# A binder strand beside a target tyrosine

A tyrosine on a β strand offers a binder both a backbone to hydrogen-bond with and a broad ring to lean against. Such a residue marks this site on bis(5'-nucleosyl)-tetraphosphatase [asymmetrical] from Erysipelotrichaceae, the target of a 67-residue minibinder. Every structure and outcome here is a model's prediction, not an experimental result.

Target sequence: MTETRKEISCGAVIIRVNHGKLQVLVIRQKQGHWCFPKGHVEGSETEHETAAREIKEETGLDVRFLDGFRECTYYSPEPGVEKKVVYFLAEMSGGREKIQEEELLEMHWASVIDTEALLSYPNDAELFHKAIAFLHKEDPDGVRWPLN

Starting binder: NKTKEEALEEALKIARKIAEEYNYTWQLLITTDEDGNWLTIKIIFFPPKDGKKKEEIELREKLPPKN

The two are predicted to dock like this:
Amino acid sequence: MTETRKEISCGAVIIRVNHGKLQVLVIRQKQGHWCFPKGHVEGSETEHETAAREIKEETGLDVRFLDGFRECTYYSPEPGVEKKVVYFLAEMSGGREKIQEEELLEMHWASVIDTEALLSYPNDAELFHKAIAFLHKEDPDGVRWPLN
Amino acid sequence: NKTKEEALEEALKIARKIAEEYNYTWQLLITTDEDGNWLTIKIIFFPPKDGKKKEEIELREKLPPKN
């Protein structure tokens, strides 16, 4: 009887407004894939604590989480392993940009259109669509989050 | 009518069975329609190594009405 190993990670879609335009942080992993920052839950961390720690470790950034967005993606990277990633939506609030070079090739602040084009995995693209829909629902006039 | 959780577990069972049989990896795409009445779960399978051909299975479920 084979038991499926289940792993849980937490991360975020990270945004900022720069010169009146919404930008989204994407990272490039060592394998060349573009995605959002995330990592495994450690110890007795909450989901927000895991996401904030991993974002700080991978990118150097501090973030503030937006209320009301929590979405999960599900995938299997190899047979017998299932991964669940809990994603939040977060605004950059500070920190100094510095990639974790042991894990990442680069990070990039992309436009909404470029983010969709860069993402390597279909489930990340769907997650991103949900995040953009949430921002539009919360700010339909684009006063805070200009979705240009 | 199934809950979102029941539909997810059904999709995971299908994904595990096919992944085990063919040694595939997979991803789930989970969407709802504009009205929130229908849930679609697409299972996208990737052959191991150098496989360029993707296979997909789509489940569509009517969600229970909101209270």

The binder's first strand pairs with the target's backbone, Leu28 to target Tyr74 and Trp26 to target Ser76, while its helix also reaches Tyr74. Each design edits the best binder so far, called the incumbent.

## The helix and strand around target Tyr74

Problem: With tyrosine in place of Arg16, leucine in place of Tyr24, threonine in place of Leu29 and tyrosine in place of Ile30, is the binder stronger or weaker than the incumbent?

Solution: Weaker, by prediction. Position 16 trades its salt bridge with target Glu82 for contacts with target Thr2 and Thr4, and Thr29 shifts from target Pro122 to Glu126. Tyr30 adds a hydrogen bond to the target's Cys72 backbone, while Leu24 stays peripheral. The losses may outweigh the gains, but no edit can be singled out.

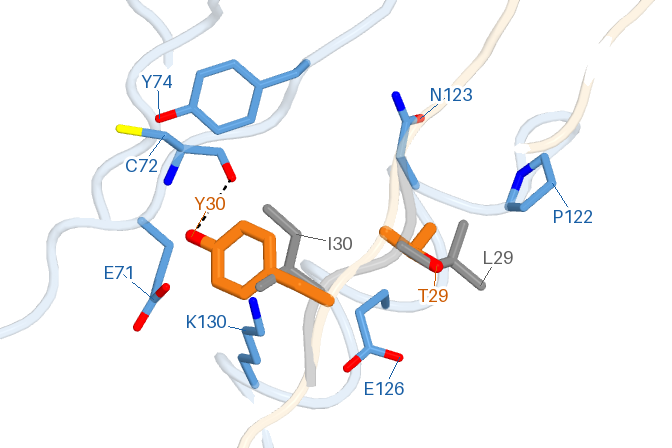
Tyrosine in place of Ile30 and threonine in place of Leu29, with old side chains gray, new ones orange and target residues, including Cys72, Tyr74 and Pro122, blue. Throughout, dashed lines are the polar contacts of just the one model drawn; the text follows the consensus of the predictions, so the two can differ.

Problem: What's the verdict on methionine in place of Leu8 with phenylalanine in place of Leu29?

Solution: Unfavorable, with weaker predicted binding. Met8 still meets target Tyr74, and Phe29 adds target Glu126 to Pro122 and Asn123. However, binder Gln27 loses target Tyr121, and binder Ile44 loses target Pro122. The bulky ring may be crowding its neighbors, though methionine could share the blame.

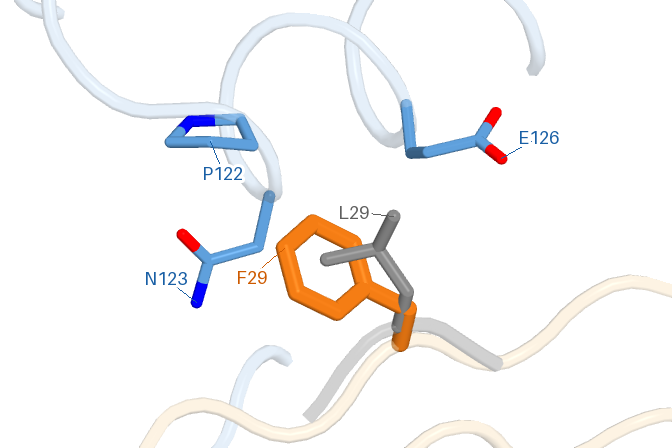
Phenylalanine in place of Leu29, with target Pro122, Asn123 and Glu126.

Problem: Which binds more tightly, the incumbent or a design with phenylalanine in place of Leu8?

Solution: Neither; they look equivalent in the model. Both side chains rest against target Tyr74, suggesting that an aromatic ring offers nothing here beyond leucine's hydrophobic surface. Leucine stays.

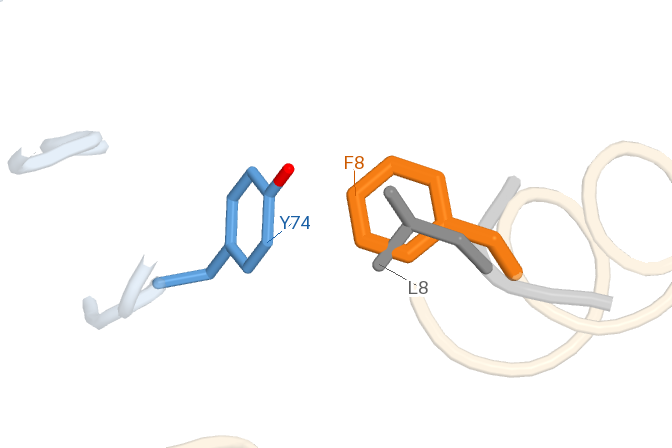
Phenylalanine in place of Leu8, with target Tyr74.

Problem: Verdict on glutamate in place of Ile30?

Solution: Neutral, as computed, so isoleucine stays. Glu30 leaves target Tyr74 but keeps its backbone hydrogen bond to target Lys130, and binder Leu12 now touches that tyrosine. Leu12 may compensate, or the backbone may matter more here than the side chain.

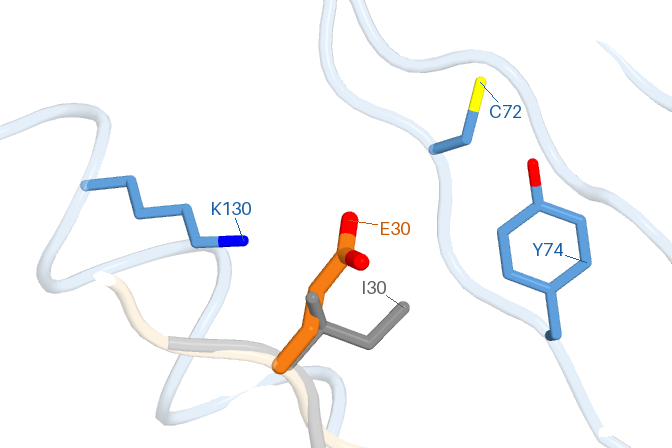
Glutamate in place of Ile30, with target Cys72, Tyr74 and Lys130.

## Along the paired strand

Problem: Would lysine in place of Arg16, isoleucine in place of Asn23, serine in place of Thr25 and phenylalanine in place of Leu29 make binding weaker or stronger?

Solution: Far weaker, the model predicts. The original residues touch target Glu82, the target's Pro77–Pro79 loop, and its Pro122 and Asn123. The edited binder cannot be placed reliably, so there are no new contacts to explain the drop.

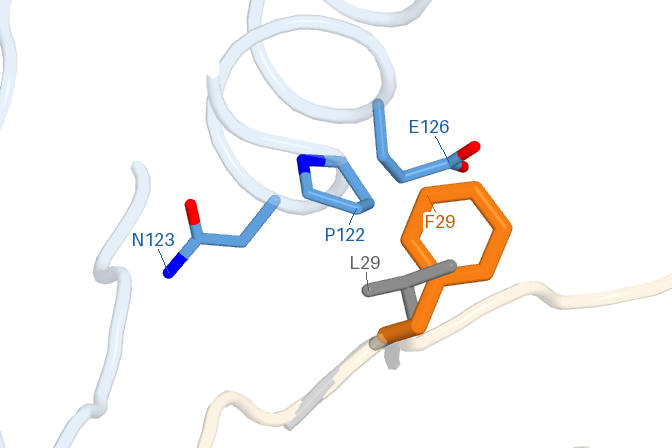
Phenylalanine in place of Leu29, shown with the target's Pro122, Asn123 and Glu126.

Problem: Do valine in place of Thr25 and valine in place of Leu29 give a stronger binder than the incumbent, or a weaker one?

Solution: A stronger one, by prediction, and both edits carry forward. Where Thr25 meets target Pro77 and Glu78, Val25 meets Ser76, Glu78 and Pro79, and binder Pro48 also reaches that last proline. Val29 keeps target Pro122 and Asn123 and adds Glu126. Compact, β-branched valine favors strands and may fit these surfaces more snugly, though the credit belongs to the pair.

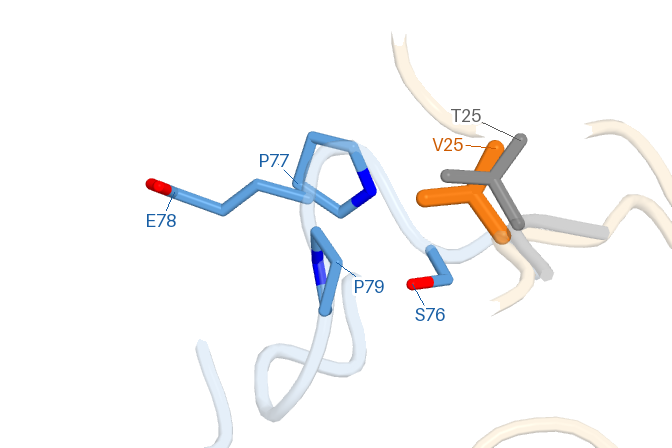
Valine in place of Thr25, with target Ser76 through Pro79.

Problem: What's the verdict on arginine in place of Leu28?

Solution: Unfavorable, with far weaker predicted binding. Arg28 retains leucine's backbone hydrogen bond and packing with target Tyr74, but binder Leu8, Trp26 and Ile30 all lose touch with that residue. A long, charged side chain probably disrupts the hydrophobic cluster around the ring.

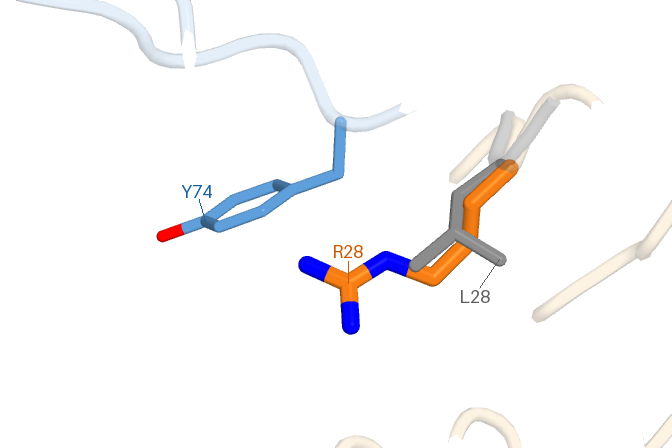
Arginine in place of Leu28, with target Tyr74.

Problem: Compare the incumbent with a design carrying glutamate in place of Asn23 and glycine in place of Gln27: which binds more tightly?

Solution: The incumbent is expected to. Gln27 lies against target Tyr75, Tyr121 and Asn123 and hydrogen-bonds to the Asn123 backbone, whereas glycine only grazes target Tyr74 and Tyr75. Glu23 also drifts from target Pro79. Glycine plausibly leaves a gap and loosens the strand, but either edit could contribute.

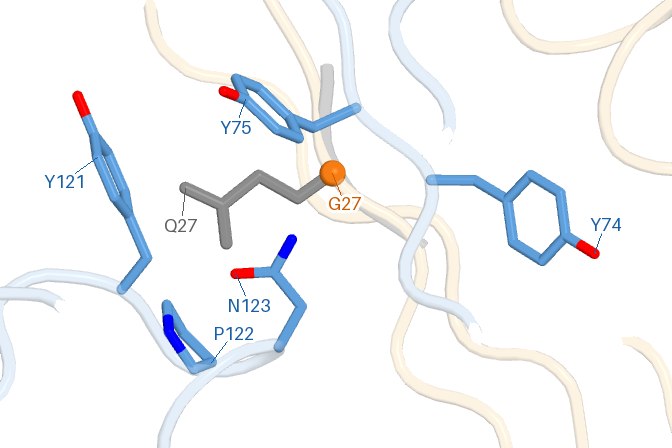
Glycine in place of Gln27, with target Tyr75, Tyr121 and Asn123.

## The target's proline loop and its neighbors

Problem: Verdict on methionine in place of Leu8, phenylalanine in place of Arg16, alanine in place of Val25 and glutamine in place of Ile30?

Solution: Detrimental, in the model. Phe16 touches target Thr4 but cannot form the salt bridge to target Glu82, which binder Trp26 also leaves. Ala25 reaches only target Pro77, and binder Pro48 loses target Pro79. At target Tyr74, Met8 remains, Gln30 withdraws and binder Leu12 arrives. The cost may be spread across several edits.

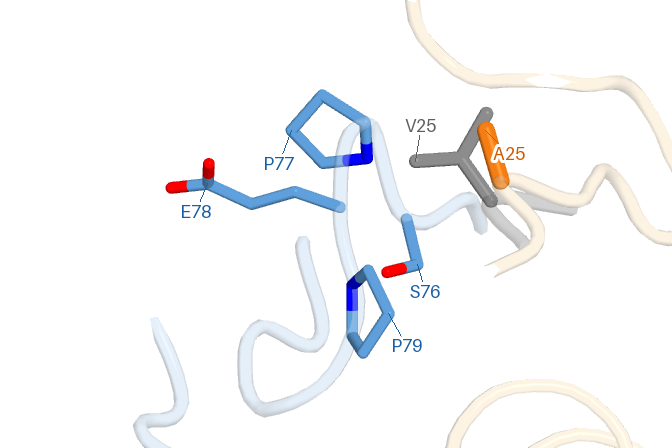
Alanine in place of Val25, with target Ser76 through Pro79.

Problem: Would lysine in place of Val25 weaken binding or strengthen it?

Solution: Probably neither; the predictions are roughly equal, and valine stays. Lys25 trades target Ser76, Glu78 and Pro79 for Pro77. Binder Pro48 loses target Pro79, while binder Arg16 gains packing against target Glu82. Valine's particular loop contacts therefore seem replaceable.

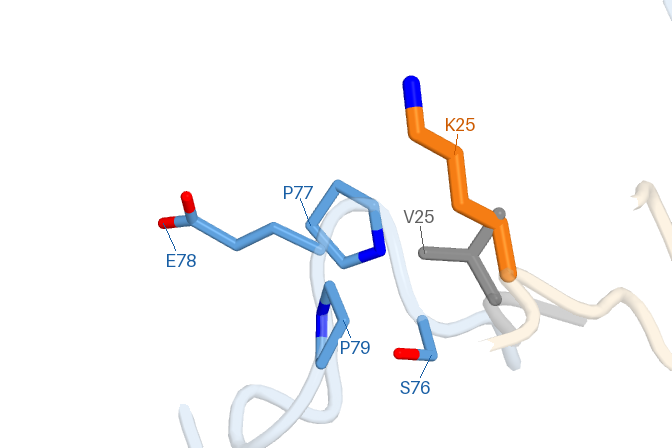
Lysine in place of Val25, with target Ser76 through Pro79.

Problem: Is the binder stronger or weaker with tyrosine in place of Asn23, histidine in place of Val25, tyrosine in place of Trp26 and tyrosine in place of Thr31?

Solution: Weaker, as modelled. Tyr26 keeps target Tyr75 and the backbone pairing with Ser76, but lacks tryptophan's reach to target Tyr74 and Glu82. His25 shifts to target Pro77 and hydrogen-bonds to its backbone, while binder Pro48 leaves the loop. Tyr23 and Tyr31 retain target Pro79 and Glu126, respectively. The smaller ring at 26 is a plausible cause, though it is not tested alone.

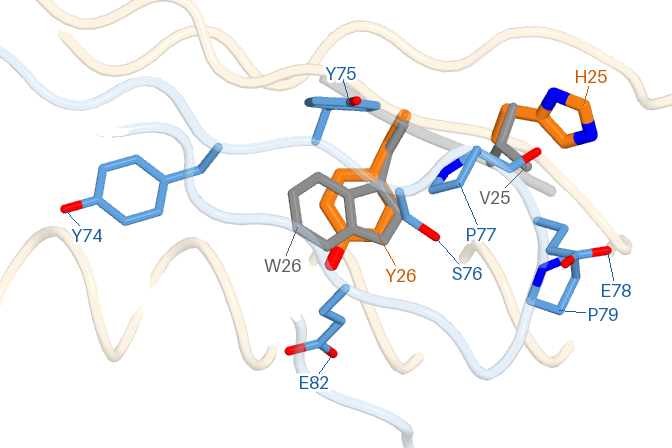
Tyrosine in place of Trp26 and histidine in place of Val25, with target Tyr74, Ser76, Pro77 and Glu82.

## The rim and the supporting fold

Problem: What's the verdict on aspartate in place of Glu20?

Solution: Neutral. Predicted binding is about unchanged, and glutamate stays. Glu20 brushes target Thr2, and Asp20 brushes target Met1 and Thr2. Shortening such a peripheral side chain while keeping its charge probably alters little.

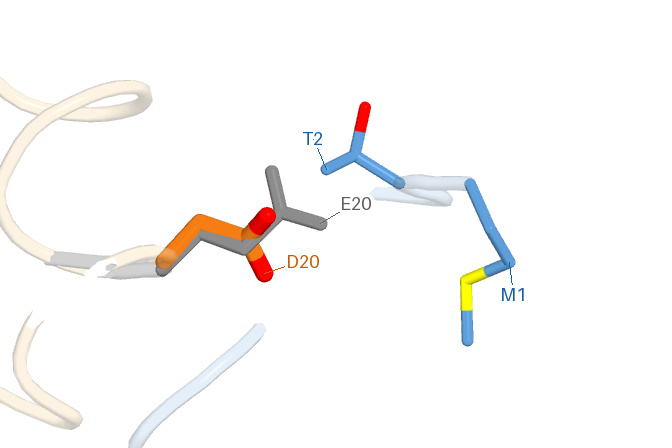
Aspartate in place of Glu20, with target Met1 and Thr2.

Problem: Which binds more tightly, the incumbent or a design with valine in place of Ala7?

Solution: The valine design is predicted to, and it becomes the incumbent. Neither side chain at this helix position touches the target consistently, so contacts do not explain the gain. Better packing within the binder is one possibility.

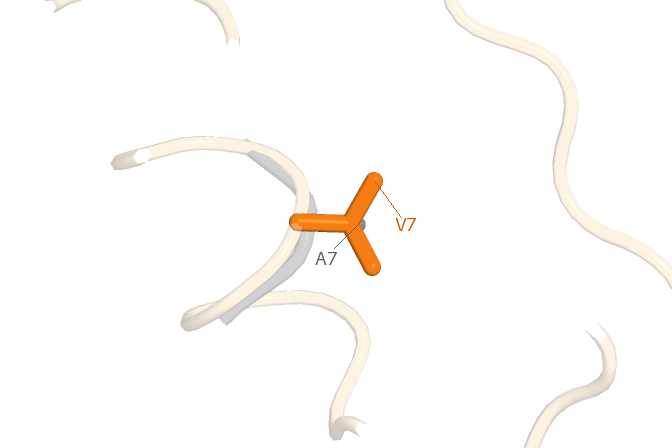
Valine in place of Ala7, with no target residue close enough to draw.

Problem: Verdict on valine in place of Ile57?

Solution: Neutral, by prediction, so isoleucine stays. This position on the binder's third strand makes no lasting target contact before or after. Both residues are hydrophobic and β-branched, so the fold may scarcely notice.

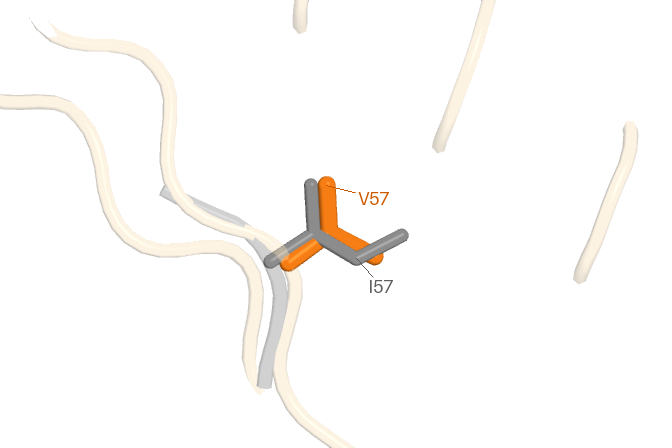
Valine in place of Ile57, with no target residue near enough to show.

## The target's helix and the edges of the site

Problem: Would valine in place of Thr31, tyrosine in place of Phe46, aspartate in place of Pro47 and aspartate in place of Glu55 make binding weaker or stronger?

Solution: Stronger, the model predicts, and all four carry forward. Val31 sits against target Glu126 as threonine does, Tyr46 newly skims target Pro122, and binder Gln27 shifts from target Tyr121 to Pro122. Positions 47 and 55 still lack steady target contacts. A subtle adjustment of the binder's sheet is possible, but these small changes identify no clear cause.

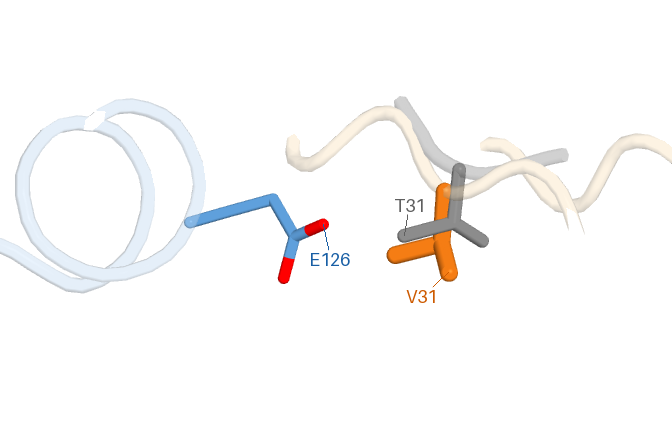
Valine in place of Thr31, with target Glu126.

Problem: What's the verdict on histidine in place of Ile30?

Solution: Unfavorable, with weaker computed binding. His30 gives up target Tyr74 and the backbone hydrogen bond to target Lys130. Its side chain and backbone instead engage target Glu126, which binder Val31 loses. Glutamate at 30 also leaves the tyrosine without a predicted penalty, so the rearranged backbone bond and lost Val31 contact are likelier explanations.

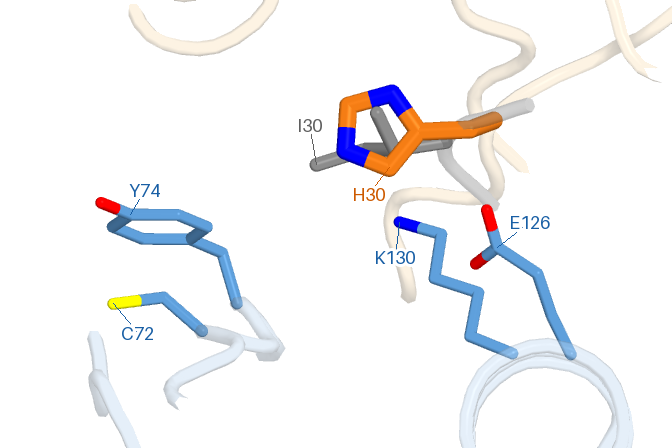
Histidine in place of Ile30, with target Tyr74, Glu126 and Lys130.

Problem: Compare the incumbent with a design carrying isoleucine in place of Leu8 and glutamate in place of Tyr24: which binds more tightly?

Solution: Neither; they are modelled as equivalent, and the incumbent stays. Ile8 preserves the hydrophobic contact with target Tyr74, and position 24 still only grazes target Pro79. Binder Lys4 comes near the like-charged target Lys130, with no evident net cost.

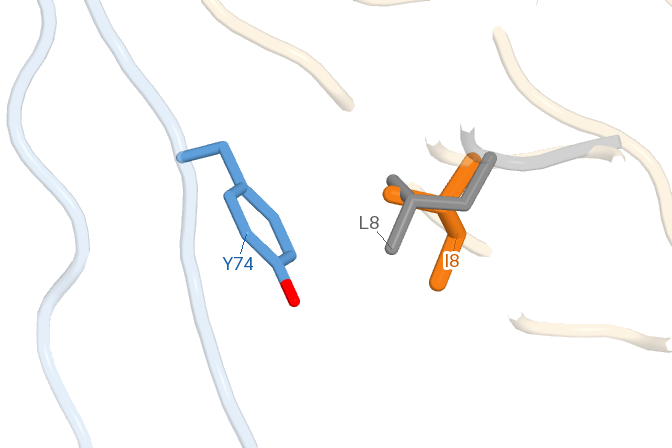
Isoleucine in place of Leu8, with target Tyr74.

## What this target wants

The best design has valine at 7, 25, 29 and 31, tyrosine at 46, and aspartate at 47 and 55. It is predicted to bind far better than the start, with a confidently modelled interface.

Final binder: NKTKEEVLEEALKIARKIAEEYNYVWQLVIVTDEDGNWLTIKIIFYDPKDGKKKDEIELREKLPPKN

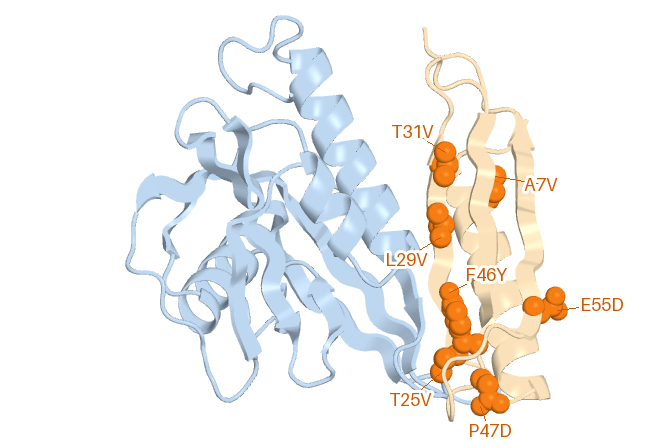
The final complex, with the target pale blue, the binder pale orange and side chains that differ from the start as orange spheres.

The predictions favor a binder strand paired with target Tyr74 and Ser76, with Leu28, Trp26 and Leu8 forming a hydrophobic cluster around the tyrosine. Position 8 also accepts phenylalanine or isoleucine, while position 30 seems to depend more on its backbone bond to target Lys130 than on covering the ring.

Grouped edits suggest keeping the binder's Trp26 for its reach, Gln27 for its packing and hydrogen bond, and Arg16 for its salt bridge to target Glu82. They also favor compact valines at 25, 29 and 31, although 25 tolerates lysine. Away from the interface, valine is preferred to alanine at 7.

The clearest things to avoid, according to the predictions, are arginine at 28 and histidine at 30. Phenylalanine at 29 and glycine at 27 also deserve caution, though each appears only alongside other edits.